# Exploring mutations in a minibinder against an HK97 gp10 family phage protein

The target is an HK97 gp10 family phage protein from Planococcus.

Target sequence: MVEIEGLDRFIRTMQSISDSLESSVKQVVSQTALQLESDAKRLVPVDTGHLRRSIATSLESGGMSAMVSTNVEYALAVEFGTSRQAAKPYMTPAHARSKTKYIEDMKAALRRLSI

Starting minibinder: EEELEELKEKAKKLAAKGKLSKEALKKAITKKIEKLKEGATKEEIIDAVAEVFDENPNIFISFKVKQ

Backbone model:
């Protein structure tokens, strides 16, 4: 019943279930990224359907990371504005919204693991 | 135009600095747990592990523009 013994067991448990943890992380990552994409598409100005359609999610690092991106040349001007155009952000606020839910969903996933 | 260059700089700052790999995740989790005292509650352990994902952003936005 020594202090180190309890922590060592937890570390070994985390190592032995690393595939389950990895799978849970990938699931939360993809779910969060797809919600971010959906939110960004909802926020983008309606008159820019090409921009809305261009917003896409790619999974990175085997699904441990995700990127929501656009390759439309005027996307930056819409997001941040210019001297001639007021900003109408869509990506930044969608990303900010996703952070709180992401952490809560991650905690829920961790609770489901037998640790 | 100077406005375009400012926008490109903002886009670069939004780009991810790194990706969370399986190995990096294990190392970061181990480090967090080593700071916990024996007898930490399950919730304290979960909170500590969740901090890894808050401190190591792994969901990014990107504006892939050239010029």
């Amino acid at each position: 019943m020594v202090e180190i013994e309890g922590l060592d067991r937890f570390i070994r448990t985390m190592q032995s279930i690393s595939d389950s943890l990895e799978s849970s992380v990938k699931q939360v990552v993809s779910q969060t990224a797809l919600q971010l994409e959906s939110d960004a598409k909802r926020l983008v100005p309606v008159d820019t359907g090409h921009l809305r359609r261009s917003i896409a999610t790619s999974l990175e690092s085997g699904g441990m990371s995700a990127m929501v991106s656009t390759n439309v040349e005027y996307a930056l001007a819409v997001e941040f504005g210019t001297s001639r155009q007021a900003a109408k952000p869509y990506m930044t606020p969608a990303h900010a919204r996703s952070k709180t839910k992401y952490i809560e969903d991650m905690k829920a996933a961790l609770r489901r693991l037998s640790i | 135009e100077e406005e375009l260059e400012e926008l490109k700089e903002k886009a670069k700052k939004l780009a991810a600095k790194g990706k969370l790999s399986k190995e990096a995740l294990k190392k970061a989790i181990t480090k967090k747990i080593e700071k916990l005292k024996e007898g930490a509650t399950k919730e304290e352990i979960i909170d500590a592990v969740a901090e890894v994902f808050d401190e190591n952003p792994n969901i990014f936005i990107s504006f892939k523009v050239k010029q």

All structures are computed, and every binding outcome is a prediction drawn from a modeled interface, not a measurement.

## 1. p.Ile33Leu

With p.Ile33Leu in the binder's second helix, predicted binding is improved. Isoleucine packs against target Leu7 and Phe10, whereas leucine meets Met14 and Ile17 on a target helix. Leucine branches farther from the backbone, which may suit this hydrophobic surface better. This variant becomes the parent for the next mutations.

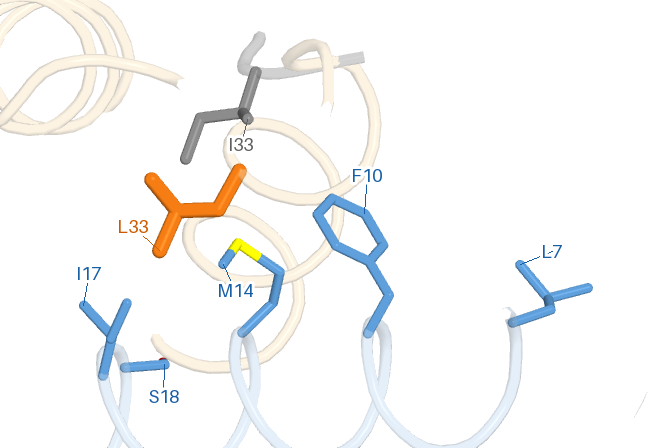
Binder p.Ile33Leu near target Leu7, Phe10, Met14 and Ile17, with the old side chain gray, the new one orange and target residues blue. These views use one predicted model apiece and draw its polar contacts as dashes; the description keeps to bonds found in a majority of the models.

## 2. p.Asp47Pro and p.Ser62Gln

Together, p.Asp47Pro and p.Ser62Gln are predicted to diminish binding. In the binder's third helix, proline removes a salt bridge to target Lys107 and may strain the backbone. On the binder's strand, glutamine keeps serine's contact with target Met67 and its backbone hydrogen bonds. Either mutation could be responsible, and neither is kept.

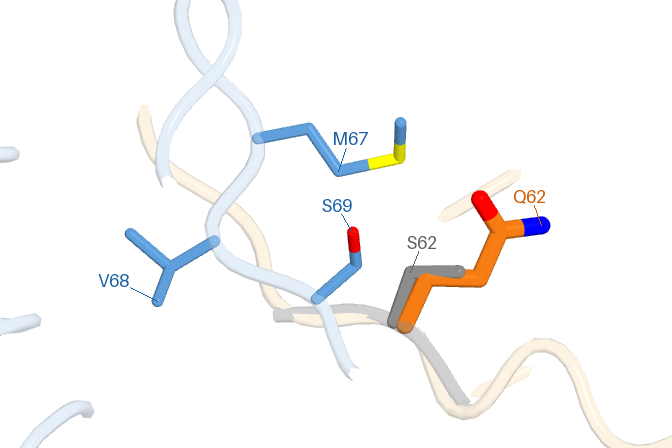
Binder p.Ser62Gln beside target Met67, Val68 and Ser69.

## 3. p.Ser62Leu and p.Val65Lys

Pairing p.Ser62Leu with p.Val65Lys decreases predicted affinity. Leucine finds no partners beyond those of serine. In the binder's tail, lysine gives up valine's packing against target Leu76, a hydrophobic neighbor with little to offer a charge. The parent stays.

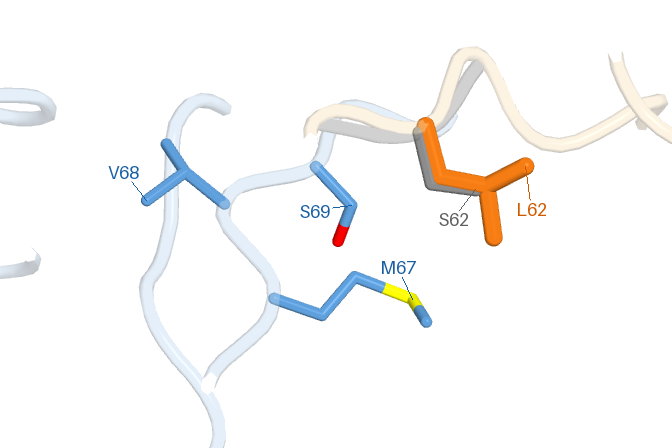
Binder p.Ser62Leu alongside target Met67, Val68 and Ser69.

## 4. p.Phe53Asn and p.Lys64Asp

With p.Phe53Asn and p.Lys64Asp, predicted binding is greatly reduced. Phenylalanine on the binder's third helix lies against target Val25 and Met106; asparagine leaves both and hydrogen-bonds to target Tyr102. Aspartate loses lysine's packing on target Ser69 and Asn71. Lost hydrophobic burial is a plausible cause, though the effects cannot be separated. Both mutations are dropped.

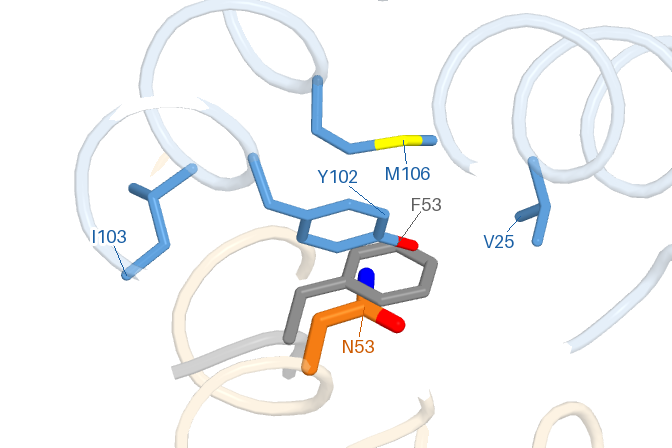
Binder p.Phe53Asn among target Val25, Tyr102, Ile103 and Met106.

## 5. p.Ala16Pro and p.Asp54Lys

Combining p.Ala16Pro and p.Asp54Lys is predicted to boost binding. In the loop after the binder's first helix, proline reaches target Met67, where alanine has no stable contact. In the third helix, lysine packs against target Ile103, which aspartate only grazes. Both add nonpolar contact, so either may help. This is the new parent.

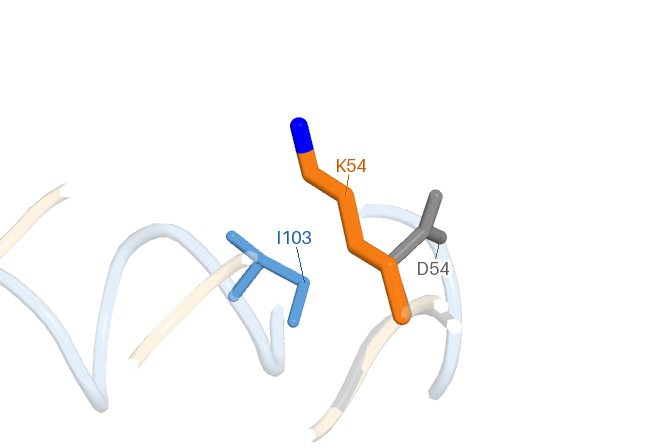
Binder p.Asp54Lys next to target Ile103.

## 6. p.Glu38Asp and p.Glu43Gln

For p.Glu38Asp with p.Glu43Gln, predicted affinity decreases. The shorter aspartate in a binder loop no longer rests on target Phe10. In the third helix, neutral glutamine cannot maintain glutamate's salt bridge to target Arg111. Either loss could matter, and the parent is retained.

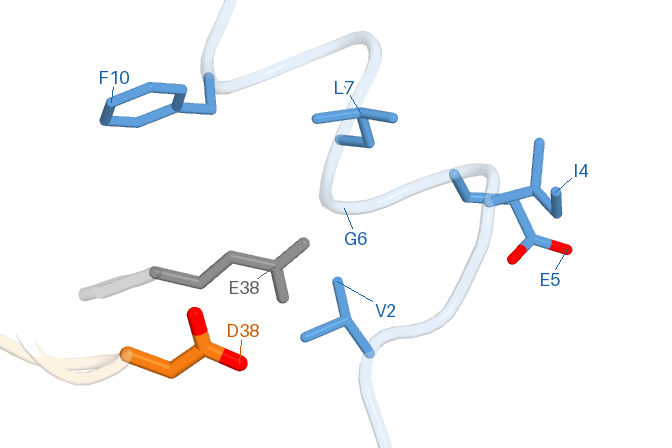
Binder p.Glu38Asp near target Val2, Leu7 and Phe10.

## 7. p.Leu33Met

After p.Leu33Met, predicted binding is essentially unchanged. Methionine keeps target Met14 and trades Ile17 for Phe10 and Thr13. A flexible hydrophobic chain apparently serves this surface about as well as leucine, which remains in the parent.

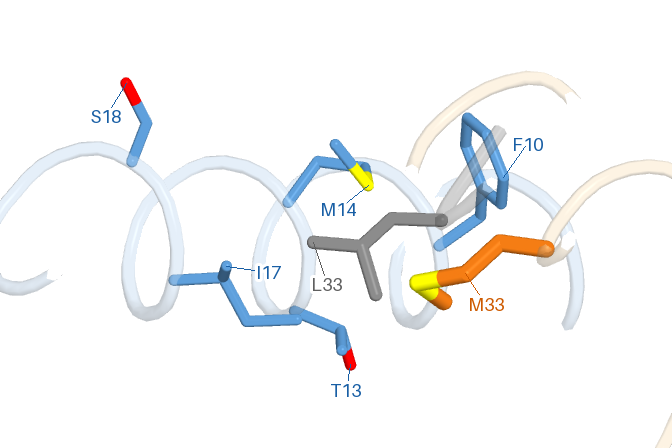
Binder p.Leu33Met facing target Phe10, Thr13, Met14 and Ile17.

## 8. p.Phe60Gln and p.Val65Leu

The variant with p.Phe60Gln and p.Val65Leu shows reduced predicted binding. Glutamine preserves the binder strand's backbone bonds to target Ala66 and Val68 but loses the ring's packing on Met67. Leucine keeps target Leu76 and loses Glu73. Side-chain packing seems to matter even with those backbone bonds intact, and the variant is set aside.

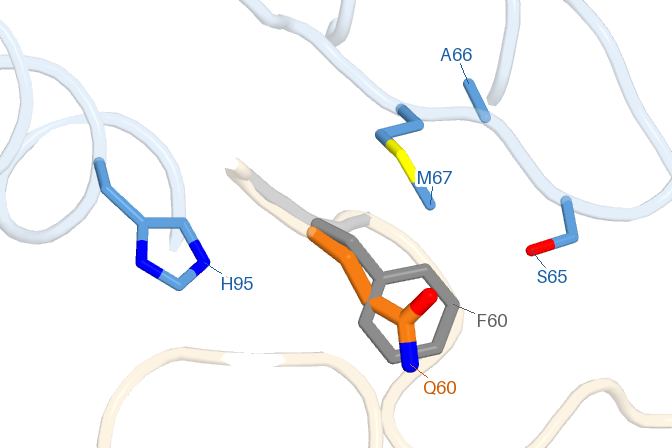
Binder p.Phe60Gln by target Ser65, Ala66, Met67 and His95.

## 9. p.Leu14Tyr and p.Ser62Gly

When p.Leu14Tyr joins p.Ser62Gly, predicted affinity increases. In the binder's first helix, tyrosine contacts target Thr92 in place of leucine's Phe80. Glycine gives up target Met67 but retains the backbone bonds to Val68 and Thr70. Farther away, binder Lys26 gains a hydrogen bond to target Ser18, suggesting a shift in seating. Both mutations enter the parent.

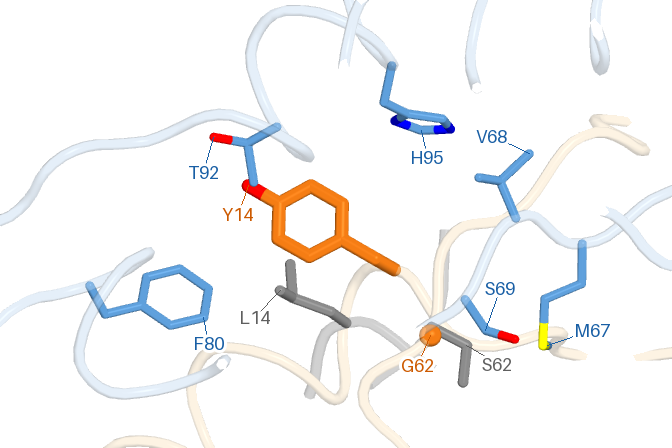
Binder p.Ser62Gly and p.Leu14Tyr with target Met67, Val68, Ser69, Phe80 and Thr92.

## 10. p.Lys22Glu and p.Leu36Tyr

Introducing p.Lys22Glu and p.Leu36Tyr is predicted to diminish binding. The charge reversal in the binder's second helix turns a salt bridge with target Glu22 into a like-charge pairing, perhaps outweighing a new bridge to target Lys26. In a binder loop, leucine only brushes target Met1, and tyrosine finds no lasting partner. The parent stands.

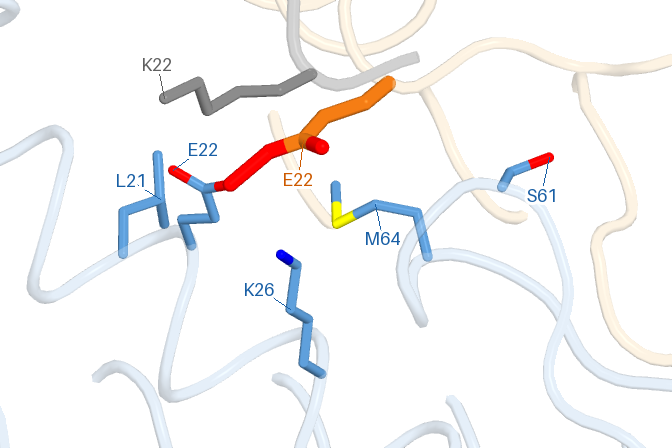
Binder p.Lys22Glu near target Glu22, Lys26 and Met64.

## 11. p.Gly62Ser

Restoring serine through p.Gly62Ser reduces predicted binding, so glycine stays. Serine regains target Met67, but binder Lys26 loses target Ser18 and binder Ile29 loses target Ile17. This isolates a benefit of glycine in the current parent. Having no side chain may let the binder settle better overall, consistent with the earlier glutamine and leucine variants.

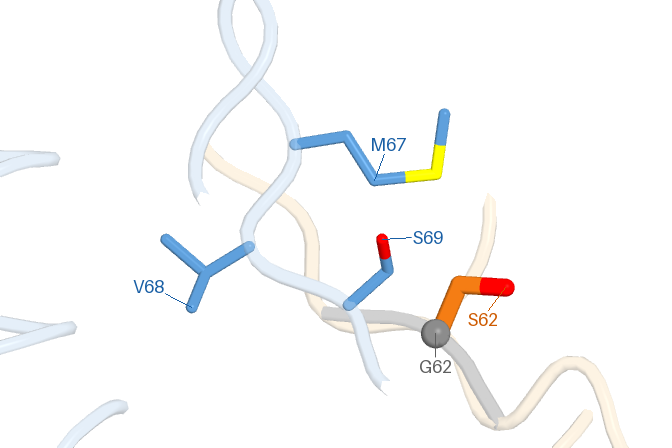
Binder p.Gly62Ser opposite target Met67, Val68 and Ser69.

## 12. p.Ile59Ala

With p.Ile59Ala, predicted affinity decreases. Isoleucine at the start of the binder's strand packs against target Thr32 and Tyr102, with a backbone bond to His95. Alanine loses these contacts, and neighboring binder Asn58 changes partners. The larger hydrophobic side chain probably holds the strand in place, and it is retained.

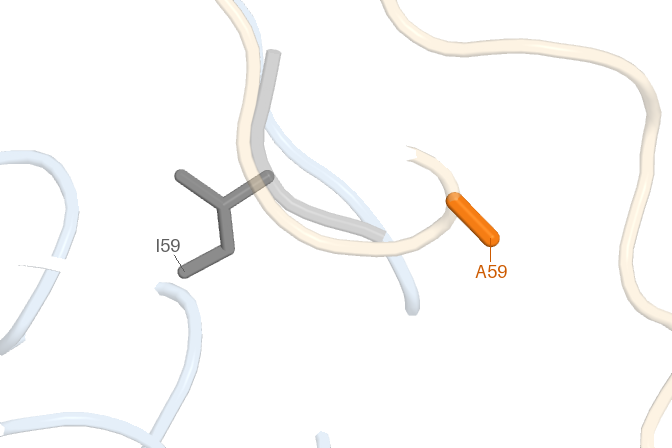
Binder p.Ile59Ala, with the old binder laid onto the new pose and no target residue near enough to draw.

## 13. p.Ala50Gln

The mutation p.Ala50Gln is predicted to diminish binding. Glutamine in the binder's third helix still packs on target Lys107 and adds a hydrogen bond to the backbone of target Ile103. However, binder Asp47 loses its salt bridge to that lysine, perhaps through crowding. The parent keeps alanine.

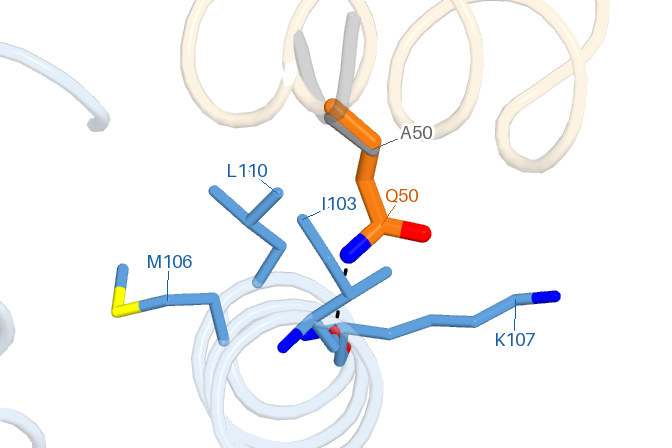
Binder p.Ala50Gln beside target Ile103, Met106, Lys107 and Leu110.

## 14. p.Lys26Ser and p.Phe63Lys

With both p.Lys26Ser and p.Phe63Lys, predicted affinity decreases sharply. Serine in the binder's second helix no longer reaches target Ser18. At the strand's end, phenylalanine fills a pocket of target Thr70, Ala75, Leu76, Glu79, Phe80 and Met91, whereas lysine touches only Glu73 and Leu76. Vacating this largely hydrophobic pocket is the likelier cost. Neither mutation is carried forward.

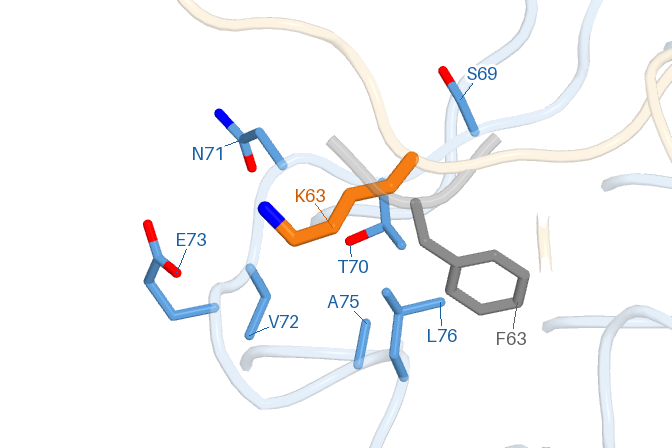
Binder p.Phe63Lys near target Thr70, Glu73, Ala75 and Leu76.

## 15. p.Thr30Met and p.Gly39Asp

The pair p.Thr30Met and p.Gly39Asp leaves predicted binding about the same. Methionine in the binder's second helix rests on target Met14, just as threonine does. In the following loop, aspartate, like glycine, only skims target Arg9 and forms no salt bridge. The parent is not replaced.

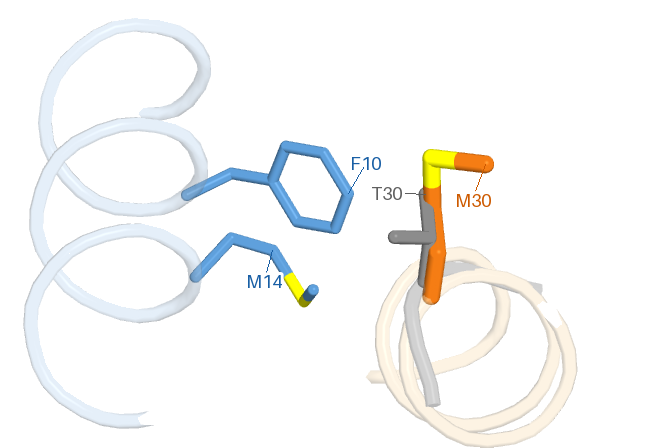
Binder p.Thr30Met next to target Phe10 and Met14.

## 16. p.Leu33Ile and p.Lys54Ala

Under p.Leu33Ile and p.Lys54Ala, predicted binding is reduced. Isoleucine exchanges leucine's packing on target Phe10 and Met14 for glancing contacts, while alanine still meets target Ile103. The result agrees with the first variant's preference for leucine, although shortening the lysine may contribute. Both mutations are discarded.

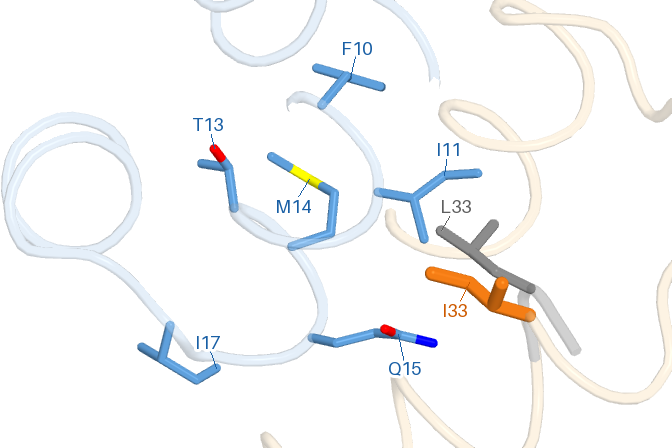
Binder p.Leu33Ile facing target Phe10, Ile11, Met14 and Gln15.

## 17. p.Glu38His and p.Phe63Leu

Together, p.Glu38His and p.Phe63Leu are predicted to diminish binding greatly. Histidine removes a binder charge near the acidic target Glu3 and Glu5 but makes no stable contact. Leucine stays in the pocket and gains target Tyr90, yet loses Thr70 and Ala75. Hydrophobicity alone may not replace the ring, though this mutation is not isolated. The parent is kept.

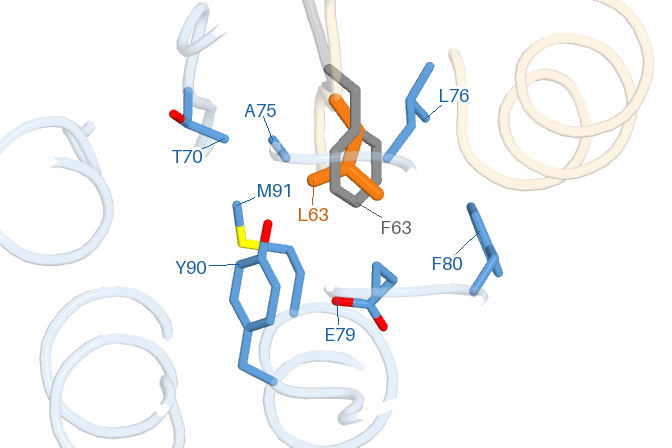
Binder p.Phe63Leu among target Thr70, Ala75, Leu76, Phe80, Tyr90 and Met91.

## What the target wants from a binder

The best design is variant 9, carrying p.Leu14Tyr, p.Ala16Pro, p.Ile33Leu, p.Asp54Lys and p.Ser62Gly. Its modeled interface is confident, and its predicted binding is greatly improved over the start.

Final minibinder: EEELEELKEKAKKYAPKGKLSKEALKKAITKKLEKLKEGATKEEIIDAVAEVFKENPNIFIGFKVKQ

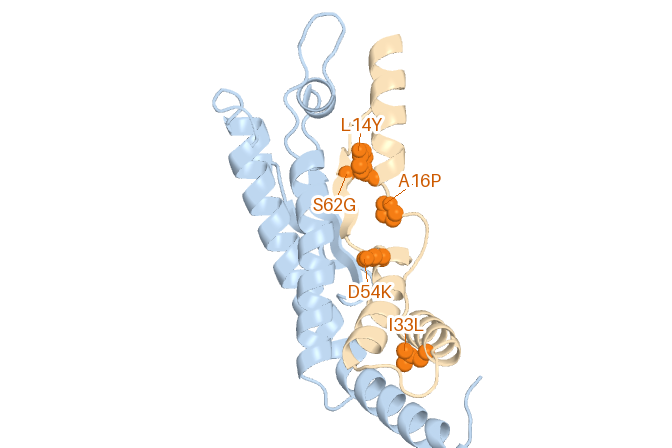
The final complex, with the target pale blue, the binder pale orange and side chains that differ from the start as orange spheres.

The predictions favor a binder strand paired with target Ala66, Val68 and Thr70, carrying a bulky hydrophobic Ile59, a side-chain-free Gly62, and aromatic Phe60 and Phe63. On the binder's helices, they favor leucine or methionine at 33 against target Phe10 and Met14, a small residue at 50, and Phe53 against target Val25 and Met106. Support for the phenylalanines comes only from paired mutations, as does that for binder Tyr14, Pro16 and Lys54.

The predictions also lean toward keeping complementary charges, with binder Lys22, Glu43 and Asp47 facing target Glu22, Arg111 and Lys107. They argue against shrinking the hydrophobic anchors or making them polar, placing a side chain at 62, and adding a hydrogen bond at the expense of an existing salt bridge.